Researcher: The target is a carrier domain-containing protein: MSTQTVTDTEAEVIAWLKENRDAQVEGIKEKNLIEERILDSMQFLDFIMFLGELVGRDVSTAITVDDLRTVDAIVNFVQVQR

The starting antibody Fv, numbered sequentially along each chain, is: VH: QVQLQESGPGLVKPSETLSLTCTVSGFKSFFNFWHWVRQAPGKGLEWLGVIYLFEDTYYNTPFTSRLTISVDTSKNQFSLKLSSVTAADTAVYYCARQTAYGLLHWGQGTLVTVSS VL: EIVLTQSPDFQSVTPKEKVTITCRASQSVSSYLHWYQQKPDQSPKLLIKHASTLESGIPSRFSGSGSGTDFTLTINSLEAEDAATYYCQQSTSFPVTFGQGTKLEIK

Here is the predicted structure of the unmutated complex.
Amino acid sequence: MSTQTVTDTEAEVIAWLKENRDAQVEGIKEKNLIEERILDSMQFLDFIMFLGELVGRDVSTAITVDDLRTVDAIVNFVQVQR
Amino acid sequence: QVQLQESGPGLVKPSETLSLTCTVSGFKSFFNFWHWVRQAPGKGLEWLGVIYLFEDTYYNTPFTSRLTISVDTSKNQFSLKLSSVTAADTAVYYCARQTAYGLLHWGQGTLVTVSS
Amino acid sequence: EIVLTQSPDFQSVTPKEKVTITCRASQSVSSYLHWYQQKPDQSPKLLIKHASTLESGIPSRFSGSGSGTDFTLTINSLEAEDAATYYCQQSTSFPVTFGQGTKLEIK
Repeated sequence: MSTQTVTDTEAEVIAWLKENRDAQVEGIKEKNLIEERILDSMQFLDFIMFLGELVGRDVSTAITVDDLRTVDAIVNFVQVQR
Repeated sequence: QVQLQESGPGLVKPSETLSLTCTVSGFKSFFNFWHWVRQAPGKGLEWLGVIYLFEDTYYNTPFTSRLTISVDTSKNQFSLKLSSVTAADTAVYYCARQTAYGLLHWGQGTLVTVSS
Repeated sequence: EIVLTQSPDFQSVTPKEKVTITCRASQSVSSYLHWYQQKPDQSPKLLIKHASTLESGIPSRFSGSGSGTDFTLTINSLEAEDAATYYCQQSTSFPVTFGQGTKLEIK
């Protein structure tokens, strides 16, 4: 159950990134979203709101740059916050 | 508890540069969207600009030639400089921190009067 | 630039009444519309974020609704302490803009 829940969360995150980017997201799990500027600042606002929907509450005061660096870090953050 | 406090001179002469600093305490989040907003006496809120992720800035159109917003992360401060001020720049100046959903944390505001 | 037009500009109201303030955007802001309360000589205070989400610590008599271009702030049973000026603000695009404000006074 825990592993399947992580897989479901990962799929939702990846799907959002694919839907909300013009740029190539191939290999997205291997990318640093911050350093490679996969999202611009306004898209990060939208993304954090999306993560709040996954968590069930506003997460903008809790999330850190380390939480946003990779898909795996993002998924871990969501799971810890649920 | 994030707290913001504006500081700087309350009186500035016409044609000089208005300079304010916002000191931030209790900061715990990556989310670095720092705004300046002003309010002329008896008037509504006027957005001036923002410094945000990767230290990018955006200034409201009337201010693009006069406004500079900068950040000093080592001091947890961000600053406003507005050059060539006139009486029309007399206002209460607020610094504010944006979360994902709006301007949640505001300073108490500081009145700056432009007068000779 | 996205213009936000509030209605009414001013309203004198009796305690316990329901108060409705509207905000209309010149183009869609999706749900990136926020409401603030400002009492005299105080900083603005965030009430409603993301169109309809109540900020922590705000009384439940406040509510927000709408998406796109038409938004509403509702105070379901006005209290004397709610006398203030209310602003809407959009965050969908720069420049950030505020509505012109709605002043509520108690009769």

Where does it sit?

Modeller: On a largely helical, hydrophobic patch that includes target M42, F44, L45, I48, M49 and V65, with polar R37, S41 and D58 alongside. Heavy-chain loops supply most contacts. All structures and outcomes here are computed, with no experiment behind them.

Researcher: I need something at least as good as this baseline. Does heavy-chain Y52D with F54D clear that bar?

Modeller: No, it is predicted to fall short. Heavy-chain Y52 rests against target S41, and heavy-chain F54 against target I34 and R37. Two small acids probably cannot replace the surface both rings cover, but the variant has no reliable pose, and neither edit can be blamed alone.

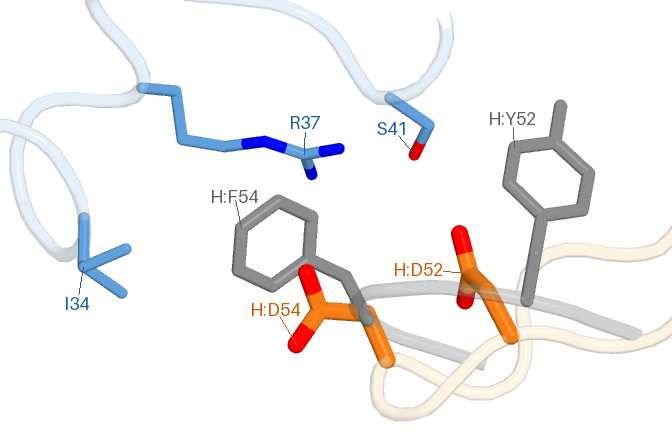
Heavy-chain Y52D and F54D overlaid on the baseline pose, with old side chains gray, new ones orange, and target I34, R37 and S41 blue. These views use one predicted model apiece and draw its polar contacts as dashes; a bond that most other predictions lack is treated as absent in the text.

Researcher: If we make heavy-chain F31Q and L53V, do we lose affinity?

Modeller: Yes, predicted affinity falls. Heavy-chain F31 meets target L45 and I48, while heavy-chain L53 meets target S41 and F44. The variant's placement is uncertain, but polar glutamine and shorter valine plausibly cover this greasy surface less well.

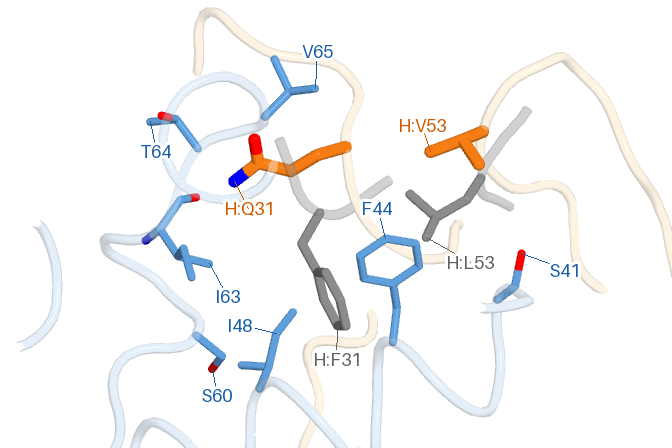
Heavy-chain F31Q and L53V overlaid on the baseline pose near target S41, F44 and I48.

Researcher: Verdict on heavy-chain L53F and T99I with light-chain V96F?

Modeller: Beneficial in the prediction, so all three enter the baseline. Heavy-chain 53 moves from target S41 and F44 to I34 and V65, hydrophobic partners suited to a ring. Heavy-chain 99 still only grazes the target, and light-chain 96 still makes no lasting contact. Heavy-chain F31 gains target F44 and L68, and its loop trades hydrogen bonds to the backbone of target S60 and I63 for one to V65. Better hydrophobic packing may explain the gain, though no edit is isolated.

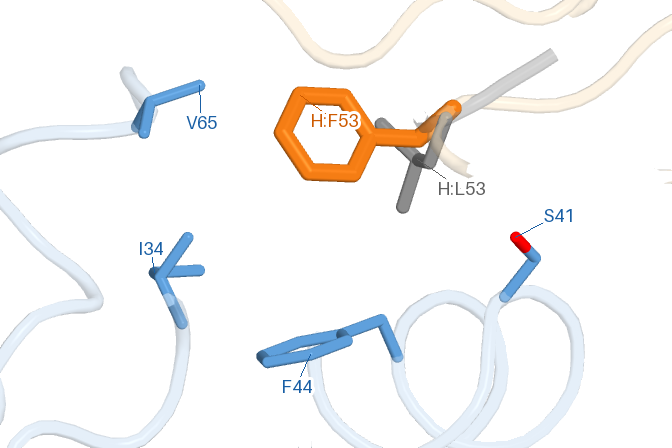
Heavy-chain L53F with target I34, S41, F44 and V65.

Researcher: What verdict would you give heavy-chain F53N with F54L?

Modeller: Unfavourable; predicted binding drops sharply. Heavy-chain F53 covers target I34 and V65, while heavy-chain F54 lies across target R37, D40, S41 and F44, its backbone hydrogen-bonding to S41. No dependable pose emerges afterwards. Removing both neighbouring rings probably sacrifices too much packing.

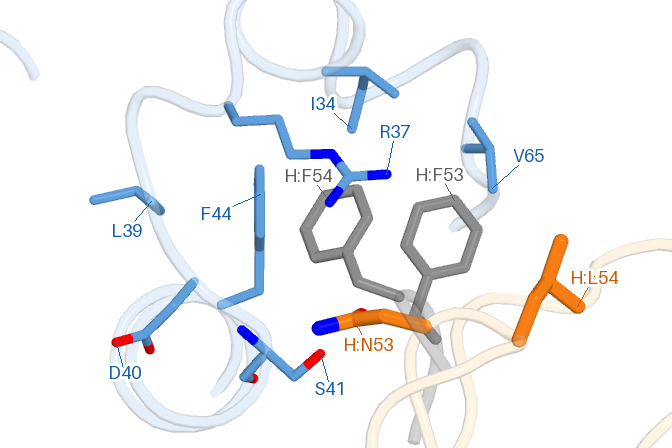
Heavy-chain F53N and F54L overlaid on the baseline pose near target I34, R37, F44 and V65.

Researcher: Does heavy-chain S29W with F53I at least match the baseline?

Modeller: No, it is predicted to fall far short, with no clear placement. In the baseline, heavy-chain S29 bonds backbone to backbone with target V65. Tryptophan might crowd that close approach, while branched isoleucine may fit target I34 and V65 less well than the flat ring.

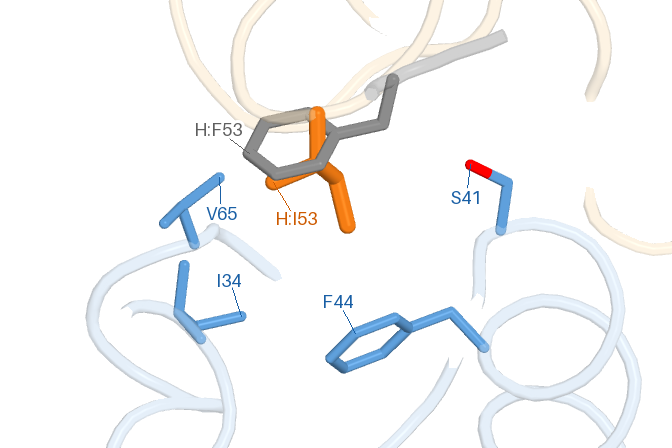
Heavy-chain F53I beside target I34, S41, F44 and V65.

Researcher: Do heavy-chain F54D and Y101F cost us affinity?

Modeller: Yes, predicted affinity falls steeply, and the new contacts are uncertain. Aspartate replaces the ring spanning target R37, D40, S41 and F44, possibly putting like charge near D40. Heavy-chain Y101, which touches target M49 and D58, loses its hydroxyl. Either change could contribute.

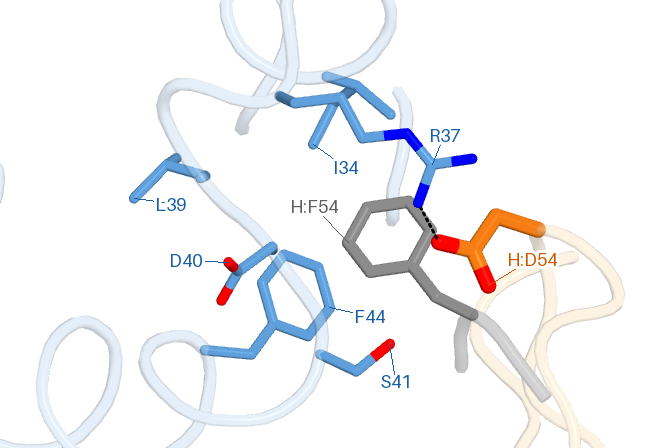
Heavy-chain F54D among target R37, D40, S41 and F44.

Researcher: Your verdict on heavy-chain F31Y with Y101G?

Modeller: Strongly detrimental, as modelled. Heavy-chain F31 nestles among target F44, I48 and L68, where an added hydroxyl could be buried without a partner. Glycine removes the ring lying against target M49 and D58 and may loosen its loop. Without a trustworthy pose, both explanations remain inferences.

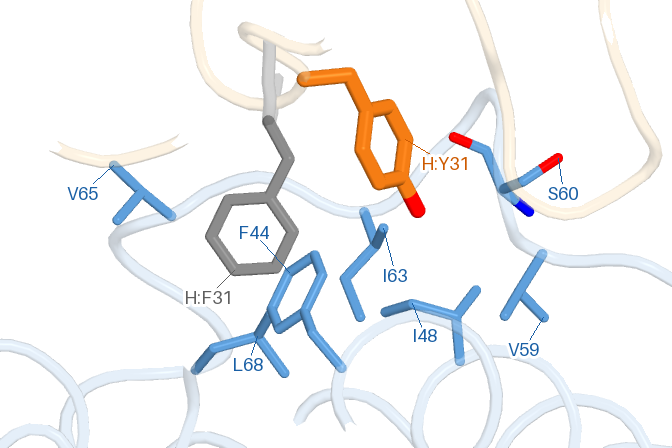
Heavy-chain F31Y with target F44, I48 and L68.

Researcher: How would you judge heavy-chain S29G with light-chain F94L?

Modeller: Favourable; predicted binding goes up, and both edits carry forward. Glycine keeps the hydrogen bond to target V65, which needs only backbone atoms. Light-chain F94 touches target M42, whereas the leucine finds no consistent partner. These contacts do not explain the gain.

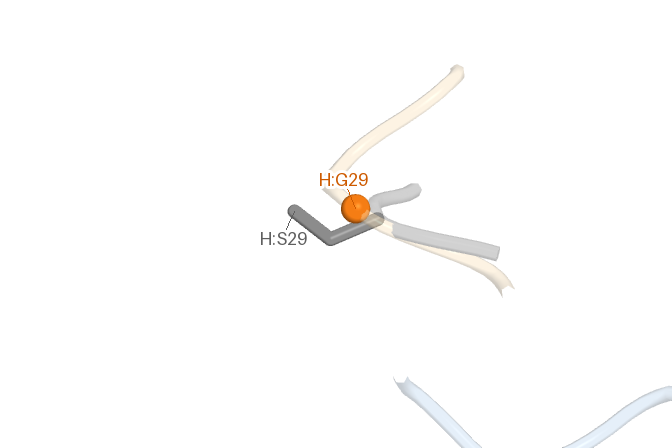
Heavy-chain S29G, with no target residue near enough to draw.

Researcher: Does a variant with heavy-chain G29N, F31E and Y52T hold up against that baseline?

Modeller: No, it is predicted to be far weaker. Heavy-chain 29 loses its bond to target V65. The glutamate bonds to that backbone instead, but gives up the ring's packing against target F44, I48 and L68. The threonine hydrogen-bonds to target S41 but lacks tyrosine's contact with target M42. Heavy-chain D56 gains a salt bridge to target R37, while heavy-chain F54 loses its bond to target S41. The new polar contacts apparently cannot repay the losses.

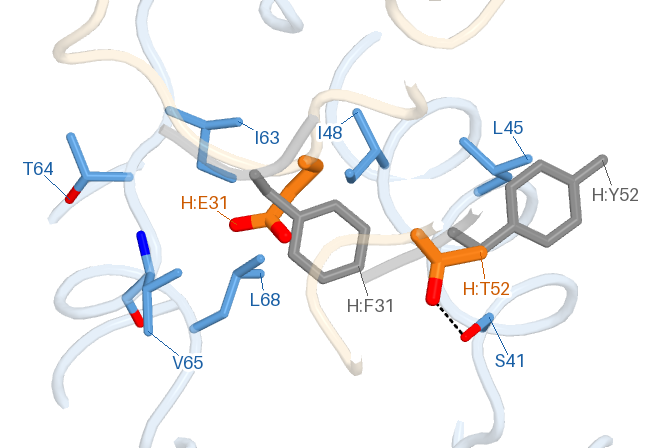
Heavy-chain F31E and Y52T with target S41, I48, V65 and L68.

Researcher: If we make heavy-chain F31R and light-chain Y32G, does affinity suffer?

Modeller: Yes, the expected loss is large, and the pose is unresolved. Arginine brings charge to the position facing hydrophobic target F44, I48 and L68, which is probably costly. Glycine also removes the light-chain ring resting on target M49.

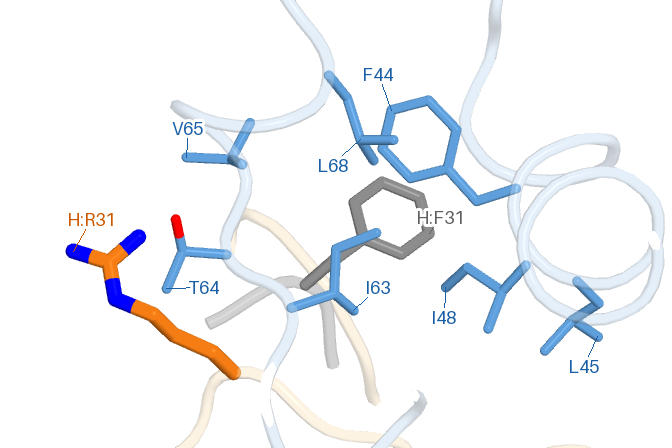
Heavy-chain F31R beside target F44, I48 and L68.

Researcher: Verdict on heavy-chain F54Q with R97T?

Modeller: Highly detrimental to predicted binding. Glutamine keeps contact with target R37 and bonds to the backbone of target I34, but abandons D40, S41 and F44. Heavy-chain 97 loses only a glancing contact with target S60. Elsewhere, heavy-chain Y52 leaves target M42 and heavy-chain A100 loses a backbone bond to target S60. Gains, including a salt bridge from heavy-chain D56 to target R37, again seem insufficient.

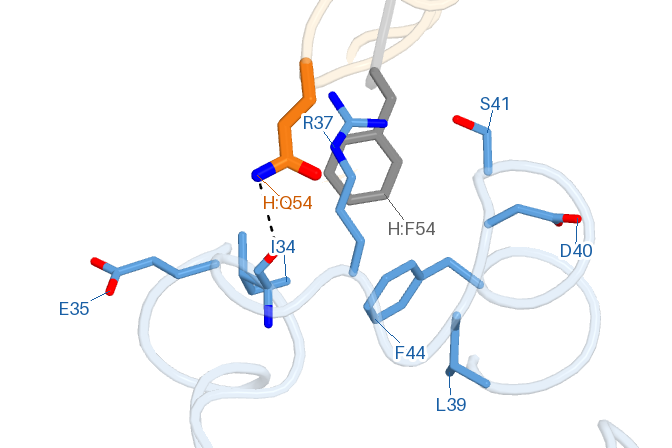
Heavy-chain F54Q with target I34, R37, S41 and F44.

Researcher: What is your verdict on heavy-chain G29S with Y52D?

Modeller: Favourable; computed binding rises, making this the baseline. Aspartate gives up tyrosine's contact with target M42 but stays against target S41 and hydrogen-bonds to it, a natural pairing for a carboxylate and a serine. The restored heavy-chain S29 lacks the bond to target V65 and only brushes target T61. The pose shifts: heavy-chain F30 moves from target T64 to V65, heavy-chain F31 exchanges target F44 for I63 and T64, and heavy-chain F53 leaves target I34. Y52D also appears in the first trial, so that loss may reflect F54D or the different background.

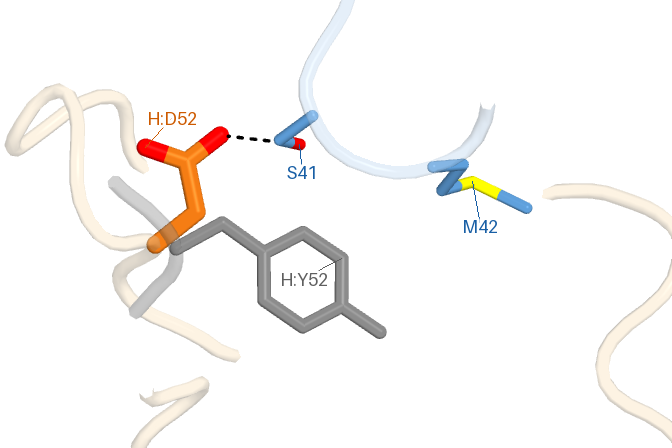
Heavy-chain Y52D next to target S41 and M42.

Researcher: Does heavy-chain F53G with light-chain Y32L and L94K clear the bar?

Modeller: No, it misses by a wide predicted margin, with no settled pose. Heavy-chain F53 now lies against target S41 and F44, light-chain Y32 hydrogen-bonds to target D46, and light-chain L94 touches target M42. The edits remove a ring, remove a hydrogen-bond donor and put charge where methionine is the partner. Any of these could hurt.

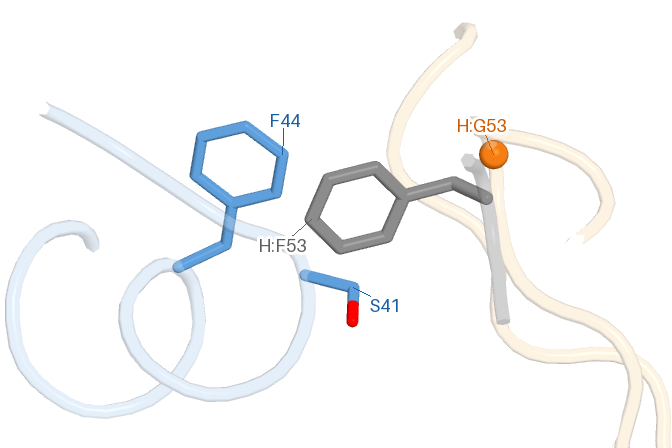
Heavy-chain F53G with target S41 and F44.

Researcher: Would heavy-chain D52E with Y101F lose affinity?

Modeller: Yes, modelled affinity falls greatly. Glutamate preserves the bond to target S41. Phenylalanine keeps target M49 but loses tyrosine's contact with L45 and its hydrogen bond to D46. Light-chain Y32 also stops packing against target D46, and light-chain E55 ends up near the like-charged target D58. The missing hydroxyl is a plausible cause, though the longer acid may also disturb the fit.

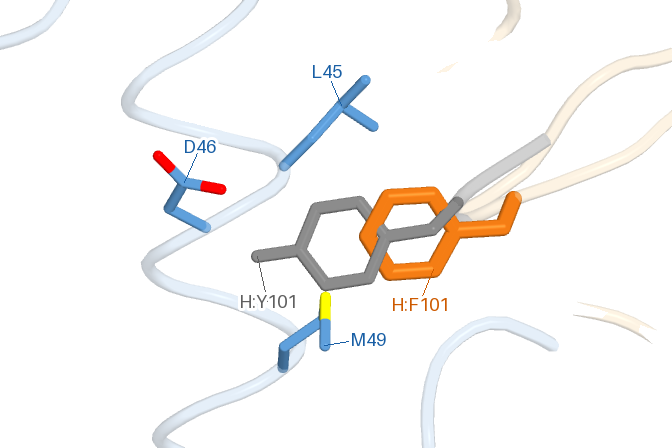
Heavy-chain Y101F beside target L45, D46 and M49.

Researcher: Verdict on light-chain L94T with F96Y?

Modeller: Neutral; predicted binding is about the same, and the baseline stays. Both original residues touch target M42. Tyrosine maintains that contact, while threonine only skims it, suggesting that this region tolerates some polarity.

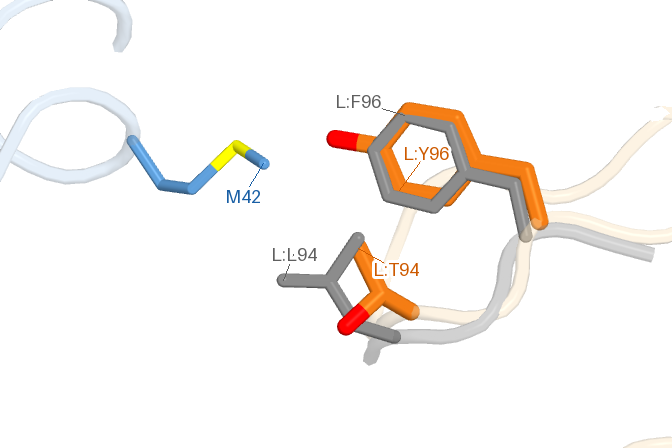
Light-chain L94T and F96Y around target M42.

Researcher: What verdict would you give heavy-chain F30N with F53V?

Modeller: Unfavourable; expected binding is much lower. Heavy-chain F30 covers target V65, and heavy-chain F53 covers target S41 and F44. The variant cannot be placed reliably, but the smaller side chains probably leave both surfaces poorly covered.

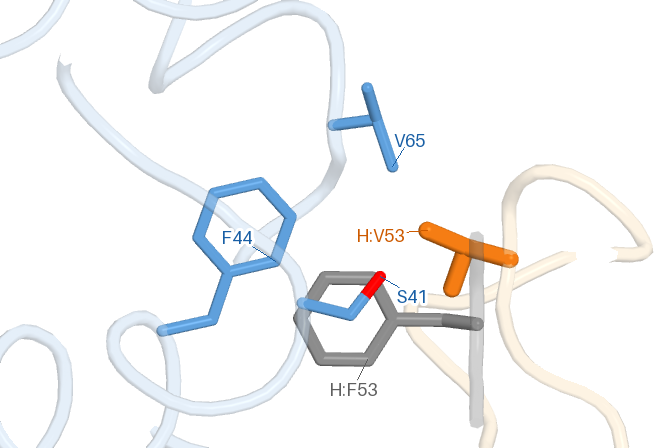
Heavy-chain F53V with target S41, F44 and V65.

Researcher: Which design comes out best overall?

Modeller: The one carrying heavy-chain Y52D, L53F and T99I with light-chain F94L and V96F, and serine back at heavy-chain 29. It ranks far above the start, with a confidently predicted interface.

Its sequence is: VH: QVQLQESGPGLVKPSETLSLTCTVSGFKSFFNFWHWVRQAPGKGLEWLGVIDFFEDTYYNTPFTSRLTISVDTSKNQFSLKLSSVTAADTAVYYCARQIAYGLLHWGQGTLVTVSS VL: EIVLTQSPDFQSVTPKEKVTITCRASQSVSSYLHWYQQKPDQSPKLLIKHASTLESGIPSRFSGSGSGTDFTLTINSLEAEDAATYYCQQSTSLPFTFGQGTKLEIK

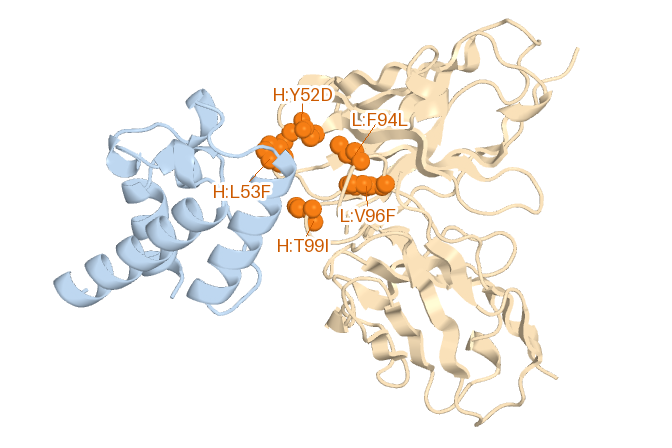
The final complex, with the target pale blue, the binder pale orange and side chains that differ from the start as orange spheres.

Researcher: What does this target want from a binder?

Modeller: The predictions favour an aromatic core. Phenylalanines at heavy-chain 30 and 31 together cover target I48, I63, T64, V65 and L68, while those at heavy-chain 33, 53 and 54 cover target R37, S41, F44 and L45.

Around that core, they favour polar groups with specific partners: heavy-chain D52 for target S41, heavy-chain D56 for target R37, and tyrosines at heavy-chain 101 and light-chain 32 for target D46. Heavy-chain Y101 also covers target L45 and M49. Light-chain 94 and 96 meet target M42 and appear more forgiving, accepting threonine and tyrosine together.

Because the edits come in groups, individual preferences are inferred. Still, the predictions argue against polar or charged side chains at heavy-chain 31, shrinking the rings at heavy-chain 30, 53 or 54, and replacing the tyrosines facing target D46. An extra hydrogen bond or salt bridge seems a poor trade for packing in the core.